Side chains at a nanobody interface with a VRR-NUC domain

The surface this nanobody covers on its target, a VRR-NUC domain-containing protein, runs along a helix near the N terminus and spreads onto a neighbouring strand, loops and a later helix. All structures and binding outcomes here are computed, not measured.

Target sequence: MTKSESDIQSLILIYVTSLPESFAFRMNTGVSNNDGRFTRYGIPGQPDIFMIYRGRFIGVEVKTKTGRQSEKQKQWQRNCERAGGIYILARSVDDVRDRLMSEGLL

Starting nanobody: QVQLQESGGGLVAAGGSLRLSCAASGNTSSVEIRGWYRQAPGKERELVASIVGEGAYYYADSVKGRFTISRDNAKNTVYLAMASLKPEDTAVYYCAAAEFRSSSGGIIFYYLRKYWGQGTQVTVSS

Co-folded model of the target and the binder:
């Protein structure tokens, strides 16, 4: 059965919140309209999951097997990495775990 | 509020099998993420397996191929079938349920709120 992007996000979130001393959450982007007042939430291109773990900022962008980053997501990634953050393009929990290991965080 | 009750733990010889059960009660409609954790003596609690919906699951590498998570929605129950048990699997096993919660009725930040069972001991003798 093919996992949806939302299911993969949920699996990743329960995994990363299982790590000791981790702080992780999901953050939405969007626009709301309250009687003609528009409010934008978040930053276009931001990752699905934000995490602080062992002093590092980590953004996790979740895609299905065939999903690809948008141009705004690529720009967000560049900004994040230029500032010293970690950006993970993940299609599974294993992708997140493997990247954390390669960064020496596990 | 969600309450979780584990059952099915016990003493088993290496190579043996057990099936853990986790019955959920209370307001279970929002808890779409279920999982099993374990805590061995002197170690941190670790995620062993999780399931979202009917077909999305994760297993820790140490249990892949030996453990199977499943759910029965009619009974609000999640199972962990454990086979080819090793002494290293000895631990207290906790079931967990998780739901997304948002701050201040908001649409911006979502965290997982986790609910825990009391734990059930699994001991695998050599």
């Amino acid at each position: 059965m093919t996992k949806s992007e939302s299911d993969i996000q949920s699996l990743i979130l329960i995994y990363v919140t299982s790590l000791p001393e981790s702080f992780a959450f999901r953050m939405n982007t969007g626009v709301s309209n309250n009687d003609g007042r528009f409010t934008r939430y978040g930053i276009p291109g931001q990752p699905d999951i934000f995490m602080i773990y062992r002093g590092r900022f980590i953004g996790v962008e979740v895609k299905t097997k065939t999903g690809r980053q948008s141009e705004k997501q690529k720009q967000w990634q560049r900004n994040c990495e230029r500032a010293g953050g970690i950006y993970i393009l993940a299609r599974s929990v294993d992708d997140v775990r493997d990247r954390l290991m390669s960064e020496g965080l596990l | 509020q969600v309450q979780l009750q584990e059952s099915g733990g016990g003493l088993v010889a290496a190579g043996g099998s057990l099936r853990l059960s986790c019955a959920a009660s209370g307001n279970t409609s929002s808890v779409e993420i279920r999982g099993w954790y374990r805590q061995a003596p002197g170690k941190e609690r670790e995620l062993v397996a999780s399931i979202v919906g009917e077909g999305a699951y994760y297993y820790a590498d140490s249990v892949k191929g030996r453990f199977t998570i499943s759910r029965d929605n009619a009974k609000n129950t999640v199972y962990l079938a454990m086979a080819s048990l090793k002494p290293e699997d000895t631990a207290v096993y906790y079931c967990a349920a998780a739901e997304f919660r948002s701050s201040s009725g908001g649409i911006i930040f979502y965290y997982l709120r986790k609910y825990w069972g009391q734990g059930t001991q699994v001991t695998v003798s050599s």

Numbering is sequential along each chain, without an antibody scheme. Substituted residues belong to the nanobody, and the residues they touch belong to the target. Each mutant is compared with the baseline, the best design so far.

What follows from threonine in place of CDR2's Tyr58 and leucine in place of both Phe100 and Phe109 in CDR3? Tyr58 rests on Tyr15 and Val93, Phe100 on Leu13 and Arg26, and Phe109 on Phe25 and Met27. Predicted affinity falls sharply. The mutant cannot be placed reliably on the target, perhaps because three patches lose aromatic cover together.

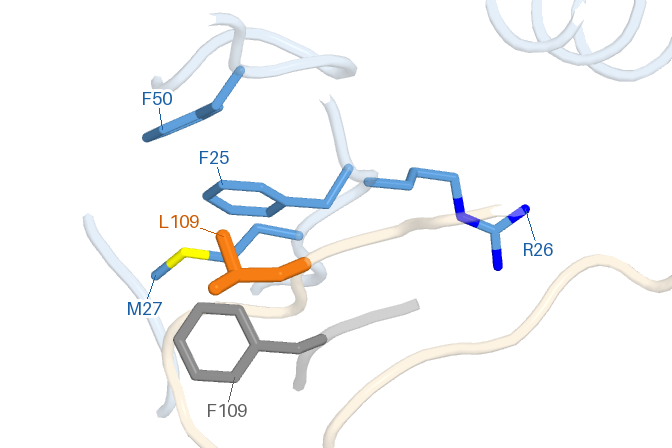
Leucine in place of Phe109, overlaid on the earlier pose near Phe25, Arg26 and Met27, with the old side chain gray, the new orange and target residues blue. Dashes in these pictures mark polar contacts in a single prediction; the text counts only contacts that most of the models share.

How about tryptophan in place of Phe109 and Tyr110, and leucine in place of Tyr111? Tyr110 contacts Arg26 and Asn28, while its neighbours both touch Phe25. The mutant comes out behind in the prediction. The pose shifts: Trp109 takes over the backbone hydrogen bond to Arg26, Trp110 meets Phe25 and Leu111 meets Thr17. The larger rings may push CDR3 out of register.

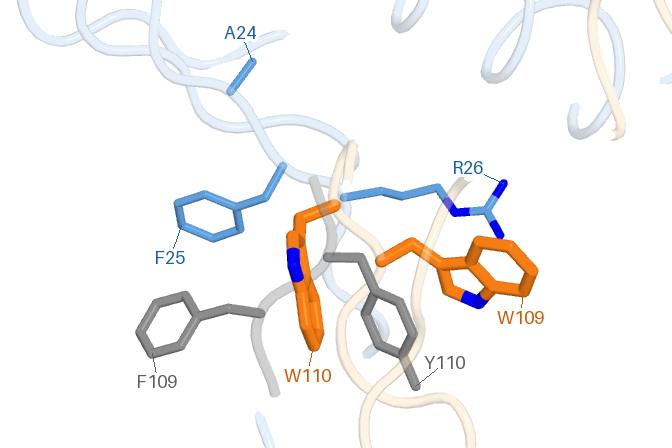
Tryptophan in place of Phe109 and Tyr110, overlaid near Ala24, Phe25 and Arg26.

What of arginine in place of Tyr57, and leucine in place of Tyr58 and Ile107? Tyr57 grazes Lys3 and Leu11, Tyr58 covers Tyr15 and Val93, and Ile107 leans on Tyr41. Predicted affinity is much lower. Leu58 keeps both partners and adds Ile14, but Leu107 leaves Tyr41. Greasy contact alone may not replace the ring at 58.

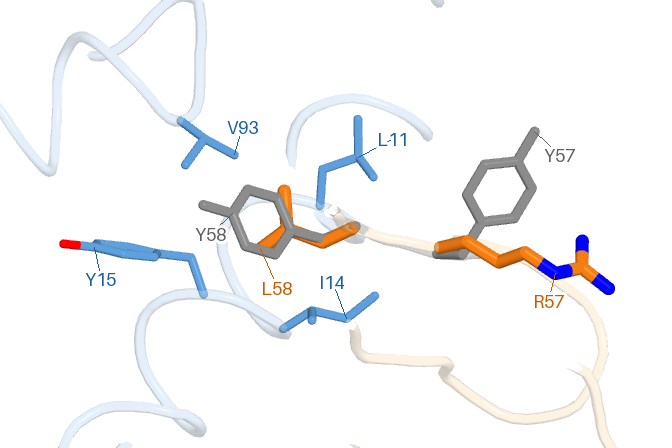
Arginine in place of Tyr57 and leucine in place of Tyr58, overlaid near Leu11, Ile14, Tyr15 and Val93.

Suppose we put glutamate in place of Phe109, and histidine in place of Leu112 and Lys114? Phe109 covers Phe25 and Met27, Leu112 covers Leu13 and Ile14, and Lys114 hydrogen-bonds to Thr17. The modelled interaction gets weaker. In a shifted pose, Glu109 forms a salt bridge with Arg26 and His112 loses steady contact. The charge pair seemingly cannot repay the lost packing.

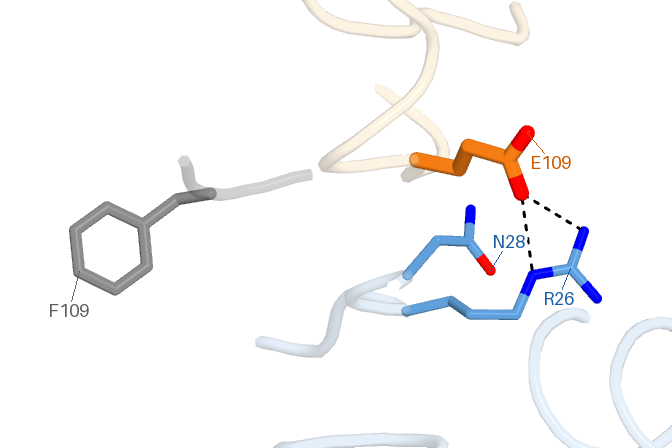
Glutamate in place of Phe109, overlaid near Arg26 and Asn28.

What happens with alanine in place of CDR1's Ile33, leucine in place of Ala98 and glycine in place of Ile108? Ile33 touches Ser10 and Ile14, Ala98 has no steady partner, and Ile108 contacts Met27, Tyr41 and the Asn28 backbone. Predicted affinity rises, and this mutant becomes the baseline. Leu98 reaches Ile14, possibly using room freed by Ala33. Gly108 keeps the backbone hydrogen bond, which needs no side chain.

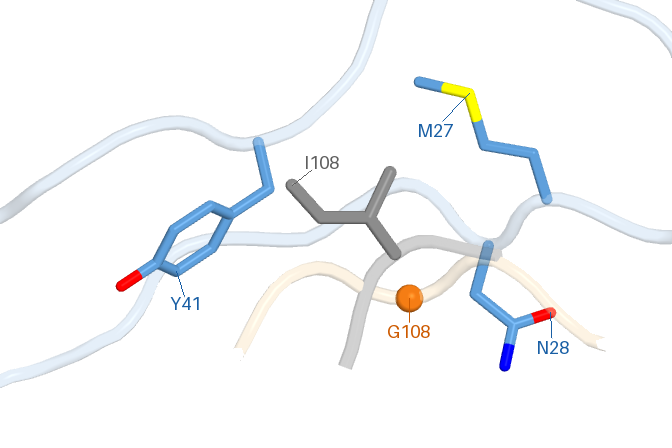
Glycine in place of Ile108, near Met27, Asn28 and Tyr41.

How does this baseline take alanine in place of Tyr58, tyrosine in place of Leu98 and glutamate in place of Lys114? The old residues contact Tyr15 and Val93, Ile14, and Thr17, respectively. The mutant comes out far behind in the prediction. The pose moves, and although Tyr98 still meets Ile14, Glu114 loses contact and Ala58 only skims the surface, probably being too short.

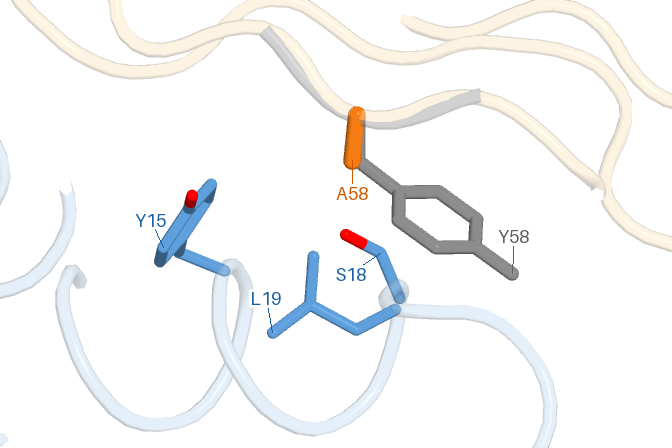
Alanine in place of Tyr58, overlaid near Tyr15, Ser18 and Leu19.

And phenylalanine in place of Ala33, methionine in place of Phe100 and tyrosine in place of Gly106? Ala33 brushes Ile14, Phe100 spans Ser10, Leu13 and Ile14, and Gly106 grazes Tyr41. Predicted affinity is about unchanged, so the baseline stays. Phe33 covers Ser10 and Ile14, Met100 keeps only Leu13, and Tyr106 finds no partner. Gains and losses may cancel.

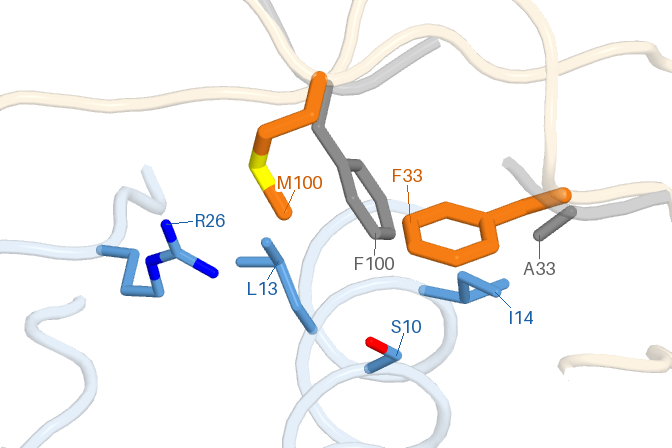
Phenylalanine in place of Ala33 and methionine in place of Phe100, near Ser10, Leu13, Ile14 and Arg26.

What comes of isoleucine in place of Ser50, valine in place of Ile107 and methionine in place of Tyr111? Ser50 sits against Ile14, Ile107 against Tyr41, and Tyr111 just reaches Phe25. The set is expected to reduce affinity. Ile50 adds Leu11, Val107 keeps Tyr41 and Met111 finds Phe23, but the nanobody's Leu47 leaves Ile14. Bulk at 50 may crowd its neighbours.

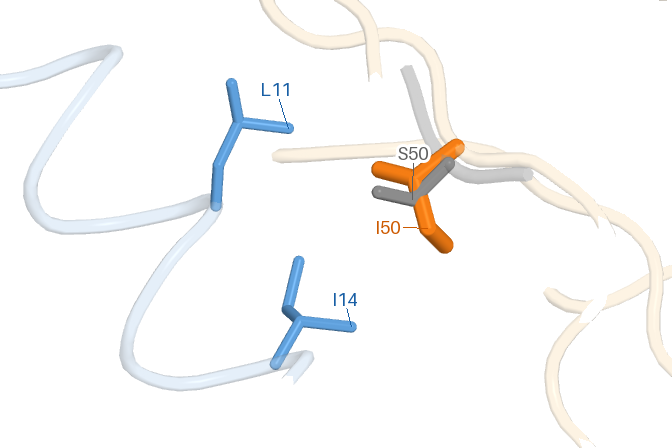
Isoleucine in place of Ser50, near Leu11 and Ile14.

What about leucine in place of Tyr58, methionine in place of Phe100 and tyrosine in place of Gly108? Tyr58 lies on Tyr15 and Val93, Phe100 on the first helix, and Gly108 bonds to Asn28. The modelled interaction gets much weaker. Leu58 keeps its partners and Tyr108 adds Tyr41, but Met100 loses contact. Since methionine at 100 was tolerated earlier, suspicion falls mainly on position 58.

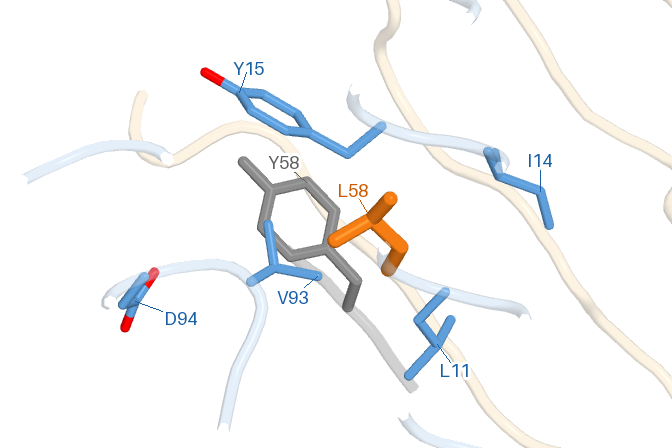
Leucine in place of Tyr58, near Leu11, Tyr15 and Val93.

How does the design fare with valine in place of Ser50, and glutamine in place of Tyr110 and Leu112? Ser50 touches Ile14, Tyr110 touches Arg26 and Asn28, and Leu112 touches Ile14 and Thr17. Predicted affinity is lower. Val50 stays on Ile14 and Gln110 adds a hydrogen bond to Arg26, while Gln112 keeps only Ile14, a nonpolar partner that probably suits an amide poorly.

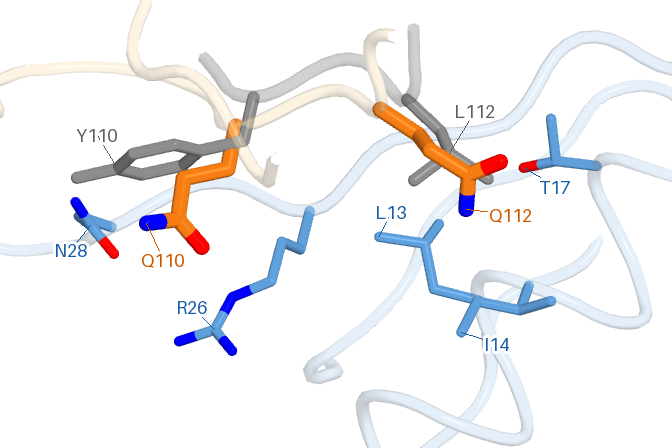
Glutamine in place of Tyr110 and Leu112, near Ile14, Thr17, Arg26 and Asn28.

What if the mutant carries isoleucine in place of Ser50, asparagine in place of Phe109 and methionine in place of Lys114? These contact Ile14, Phe25 and Met27, and the Thr17 backbone, respectively. Predicted affinity falls. Ile50 again adds Leu11 as the nanobody's Leu47 leaves Ile14, and Asn109 and Met114 make only glancing contact. Uncovering the hydrophobic strand patch plausibly contributes.

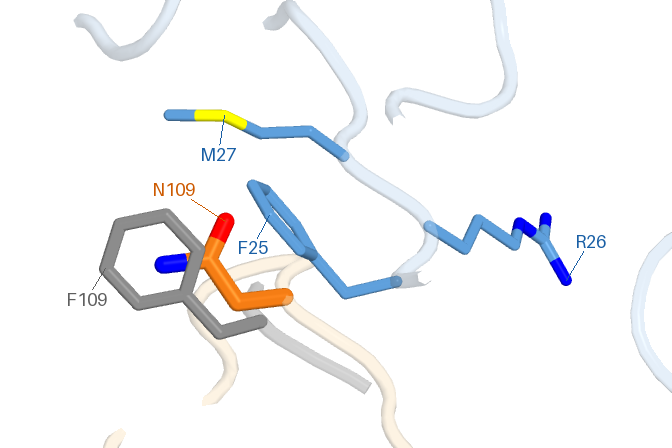
Asparagine in place of Phe109, near Phe25, Arg26 and Met27.

What is the effect of histidine in place of Ala56, glutamate in place of Tyr110 and alanine in place of Leu112? Ala56 touches Asp7, Tyr110 lies along Arg26 and Asn28, and Leu112 covers Ile14 and Thr17. These substitutions are expected to reduce affinity greatly. His56 hydrogen-bonds to Asp7 and Glu110 pairs with Arg26, but Ala112 hardly reaches the helix. Exposed polar bonds compete with water and may be worth less than the lost packing.

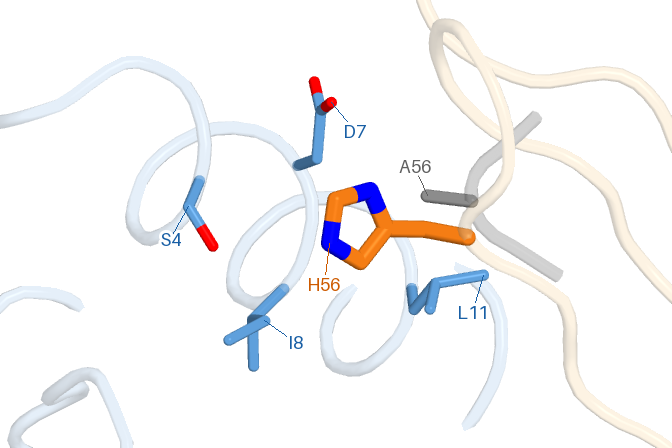
Histidine in place of Ala56, near Ser4, Asp7, Ile8 and Leu11.

Where do threonine in place of Val52, serine in place of Glu54 and leucine in place of Lys114 lead? Val52 touches Asp7, Ser10 and Leu11, Glu54 has no steady partner, and Lys114 bonds to Thr17. The mutant comes out ahead in the prediction and becomes the baseline. Thr52 and Ser54 both hydrogen-bond to Asp7, and Leu114 settles on Ile14, Thr17 and Ser18. Removing a negative charge near Asp7 may also help, though no substitution is tested alone.

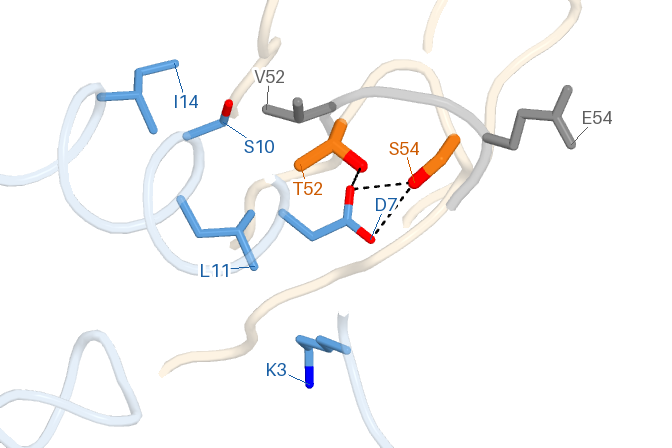
Threonine in place of Val52 and serine in place of Glu54, near Lys3, Asp7, Ser10 and Leu11.

What results from tryptophan in place of Ser54, glutamate in place of Tyr57 and methionine in place of Gly108? The old residues hydrogen-bond to Asp7, Lys3 and Asn28, respectively. Predicted affinity holds roughly level, and the baseline stays. Trp54 and Glu57 lose their bonds, while Met108 keeps its own and gains Tyr41, which may compensate.

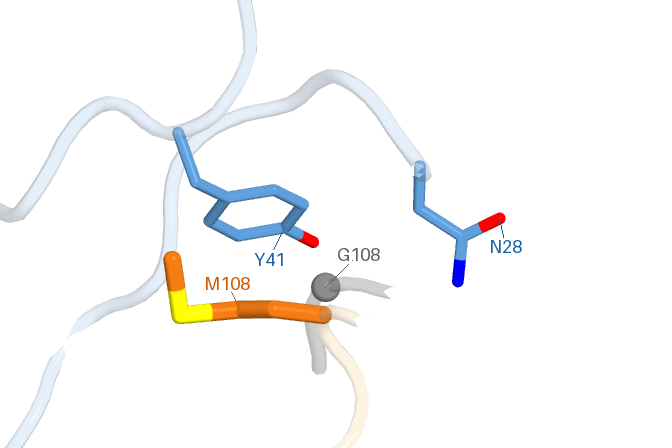
Methionine in place of Gly108, near Asn28 and Tyr41.

How about alanine in place of Leu98, serine in place of Gly108 and isoleucine in place of Phe109? Leu98 spans Leu13, Ile14 and Thr17, Gly108 bonds to Asn28, and Phe109 rests on Met27. The modelled interaction gets weaker. Ser108 and Ile109 retain those partners, but Ala98 reaches only Ile14 and the nanobody's Thr52 loses its Asp7 bond. Reduced helix coverage is a likely cause.

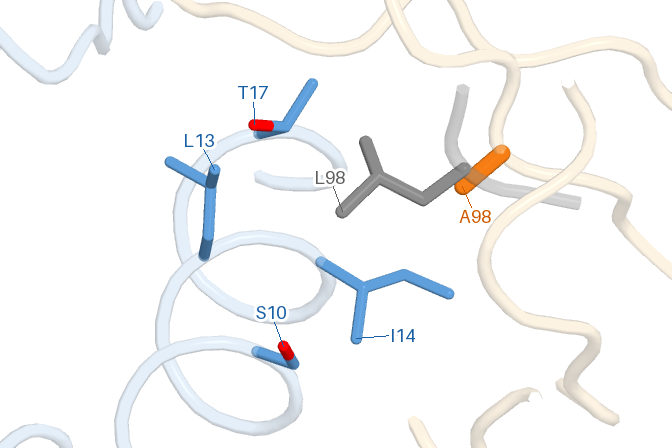
Alanine in place of Leu98, near Leu13, Ile14 and Thr17.

What do glutamate in place of Tyr57, serine in place of Leu98 and threonine in place of Tyr110 do? Tyr57 bonds to Lys3, Leu98 covers the helix, and Tyr110 lies on Arg26. Predicted affinity is lower. Thr110 hydrogen-bonds to Arg26 and Asn28, but Ser98 merely brushes Ile14. Glu57 was tolerated earlier, so the cost probably lies at 98 or 110.

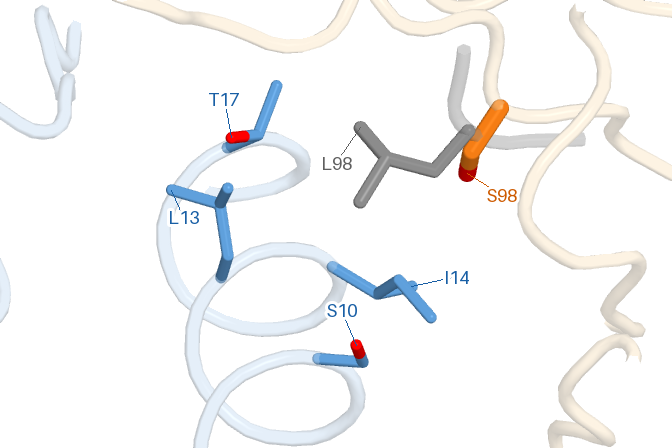
Serine in place of Leu98, near Leu13, Ile14 and Thr17.

What happens with threonine in place of Tyr57, serine in place of Ile107 and isoleucine in place of Phe109? These contact Lys3, Tyr41 and Met27, respectively. Predicted affinity barely moves, and the baseline stays. Thr57 keeps the backbone bond to Lys3, while Ser107 and Ile109 largely lose contact, suggesting that these side chains contribute little in this baseline.

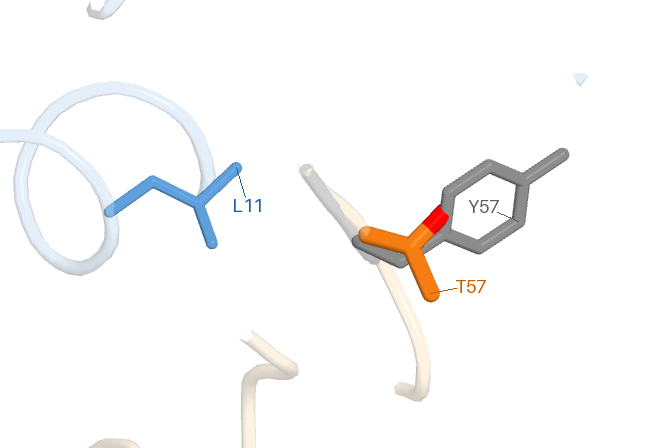
Threonine in place of Tyr57, near Leu11.

The best design overall carries Ala33, Thr52, Ser54, Leu98, Gly108 and Leu114. Its predicted affinity is higher than the starting nanobody's, and its interface is modelled with confidence.

Final nanobody: QVQLQESGGGLVAAGGSLRLSCAASGNTSSVEARGWYRQAPGKERELVASITGSGAYYYADSVKGRFTISRDNAKNTVYLAMASLKPEDTAVYYCAALEFRSSSGGIGFYYLRLYWGQGTQVTVSS

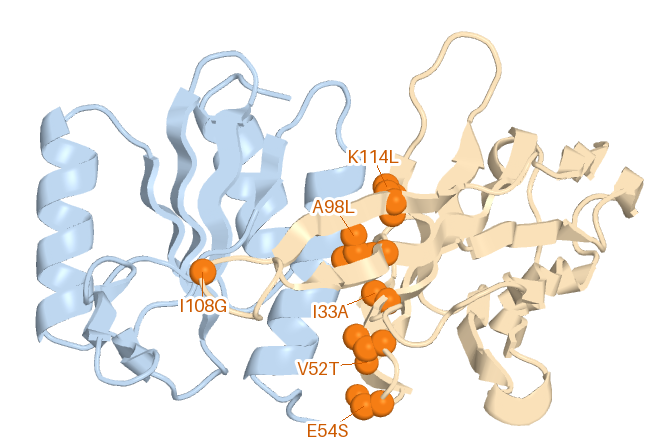
The final complex, with the target pale blue, the nanobody pale orange and substituted side chains as orange spheres.

With substitutions always tested in groups, the lessons remain inferences. The predictions favor leucines at nanobody positions 98, 112 and 114, covering the target's Leu13, Ile14 and Thr17. They favor keeping Tyr58, which finally packs on the target's Leu11 and Val93 and hydrogen-bonds to Asp94 and Arg97; every mutant lacking it falls far behind. Small hydroxyl side chains at nanobody positions 52 and 54 suit the target's Asp7, while position 108 bonds to Asn28 through its backbone. The predictions disfavor branched bulk at 50, shrinking Leu98 or Leu112, and trading the rings at 109 and 110 for polar or charged groups, even when new bonds to the target's Arg26 appear.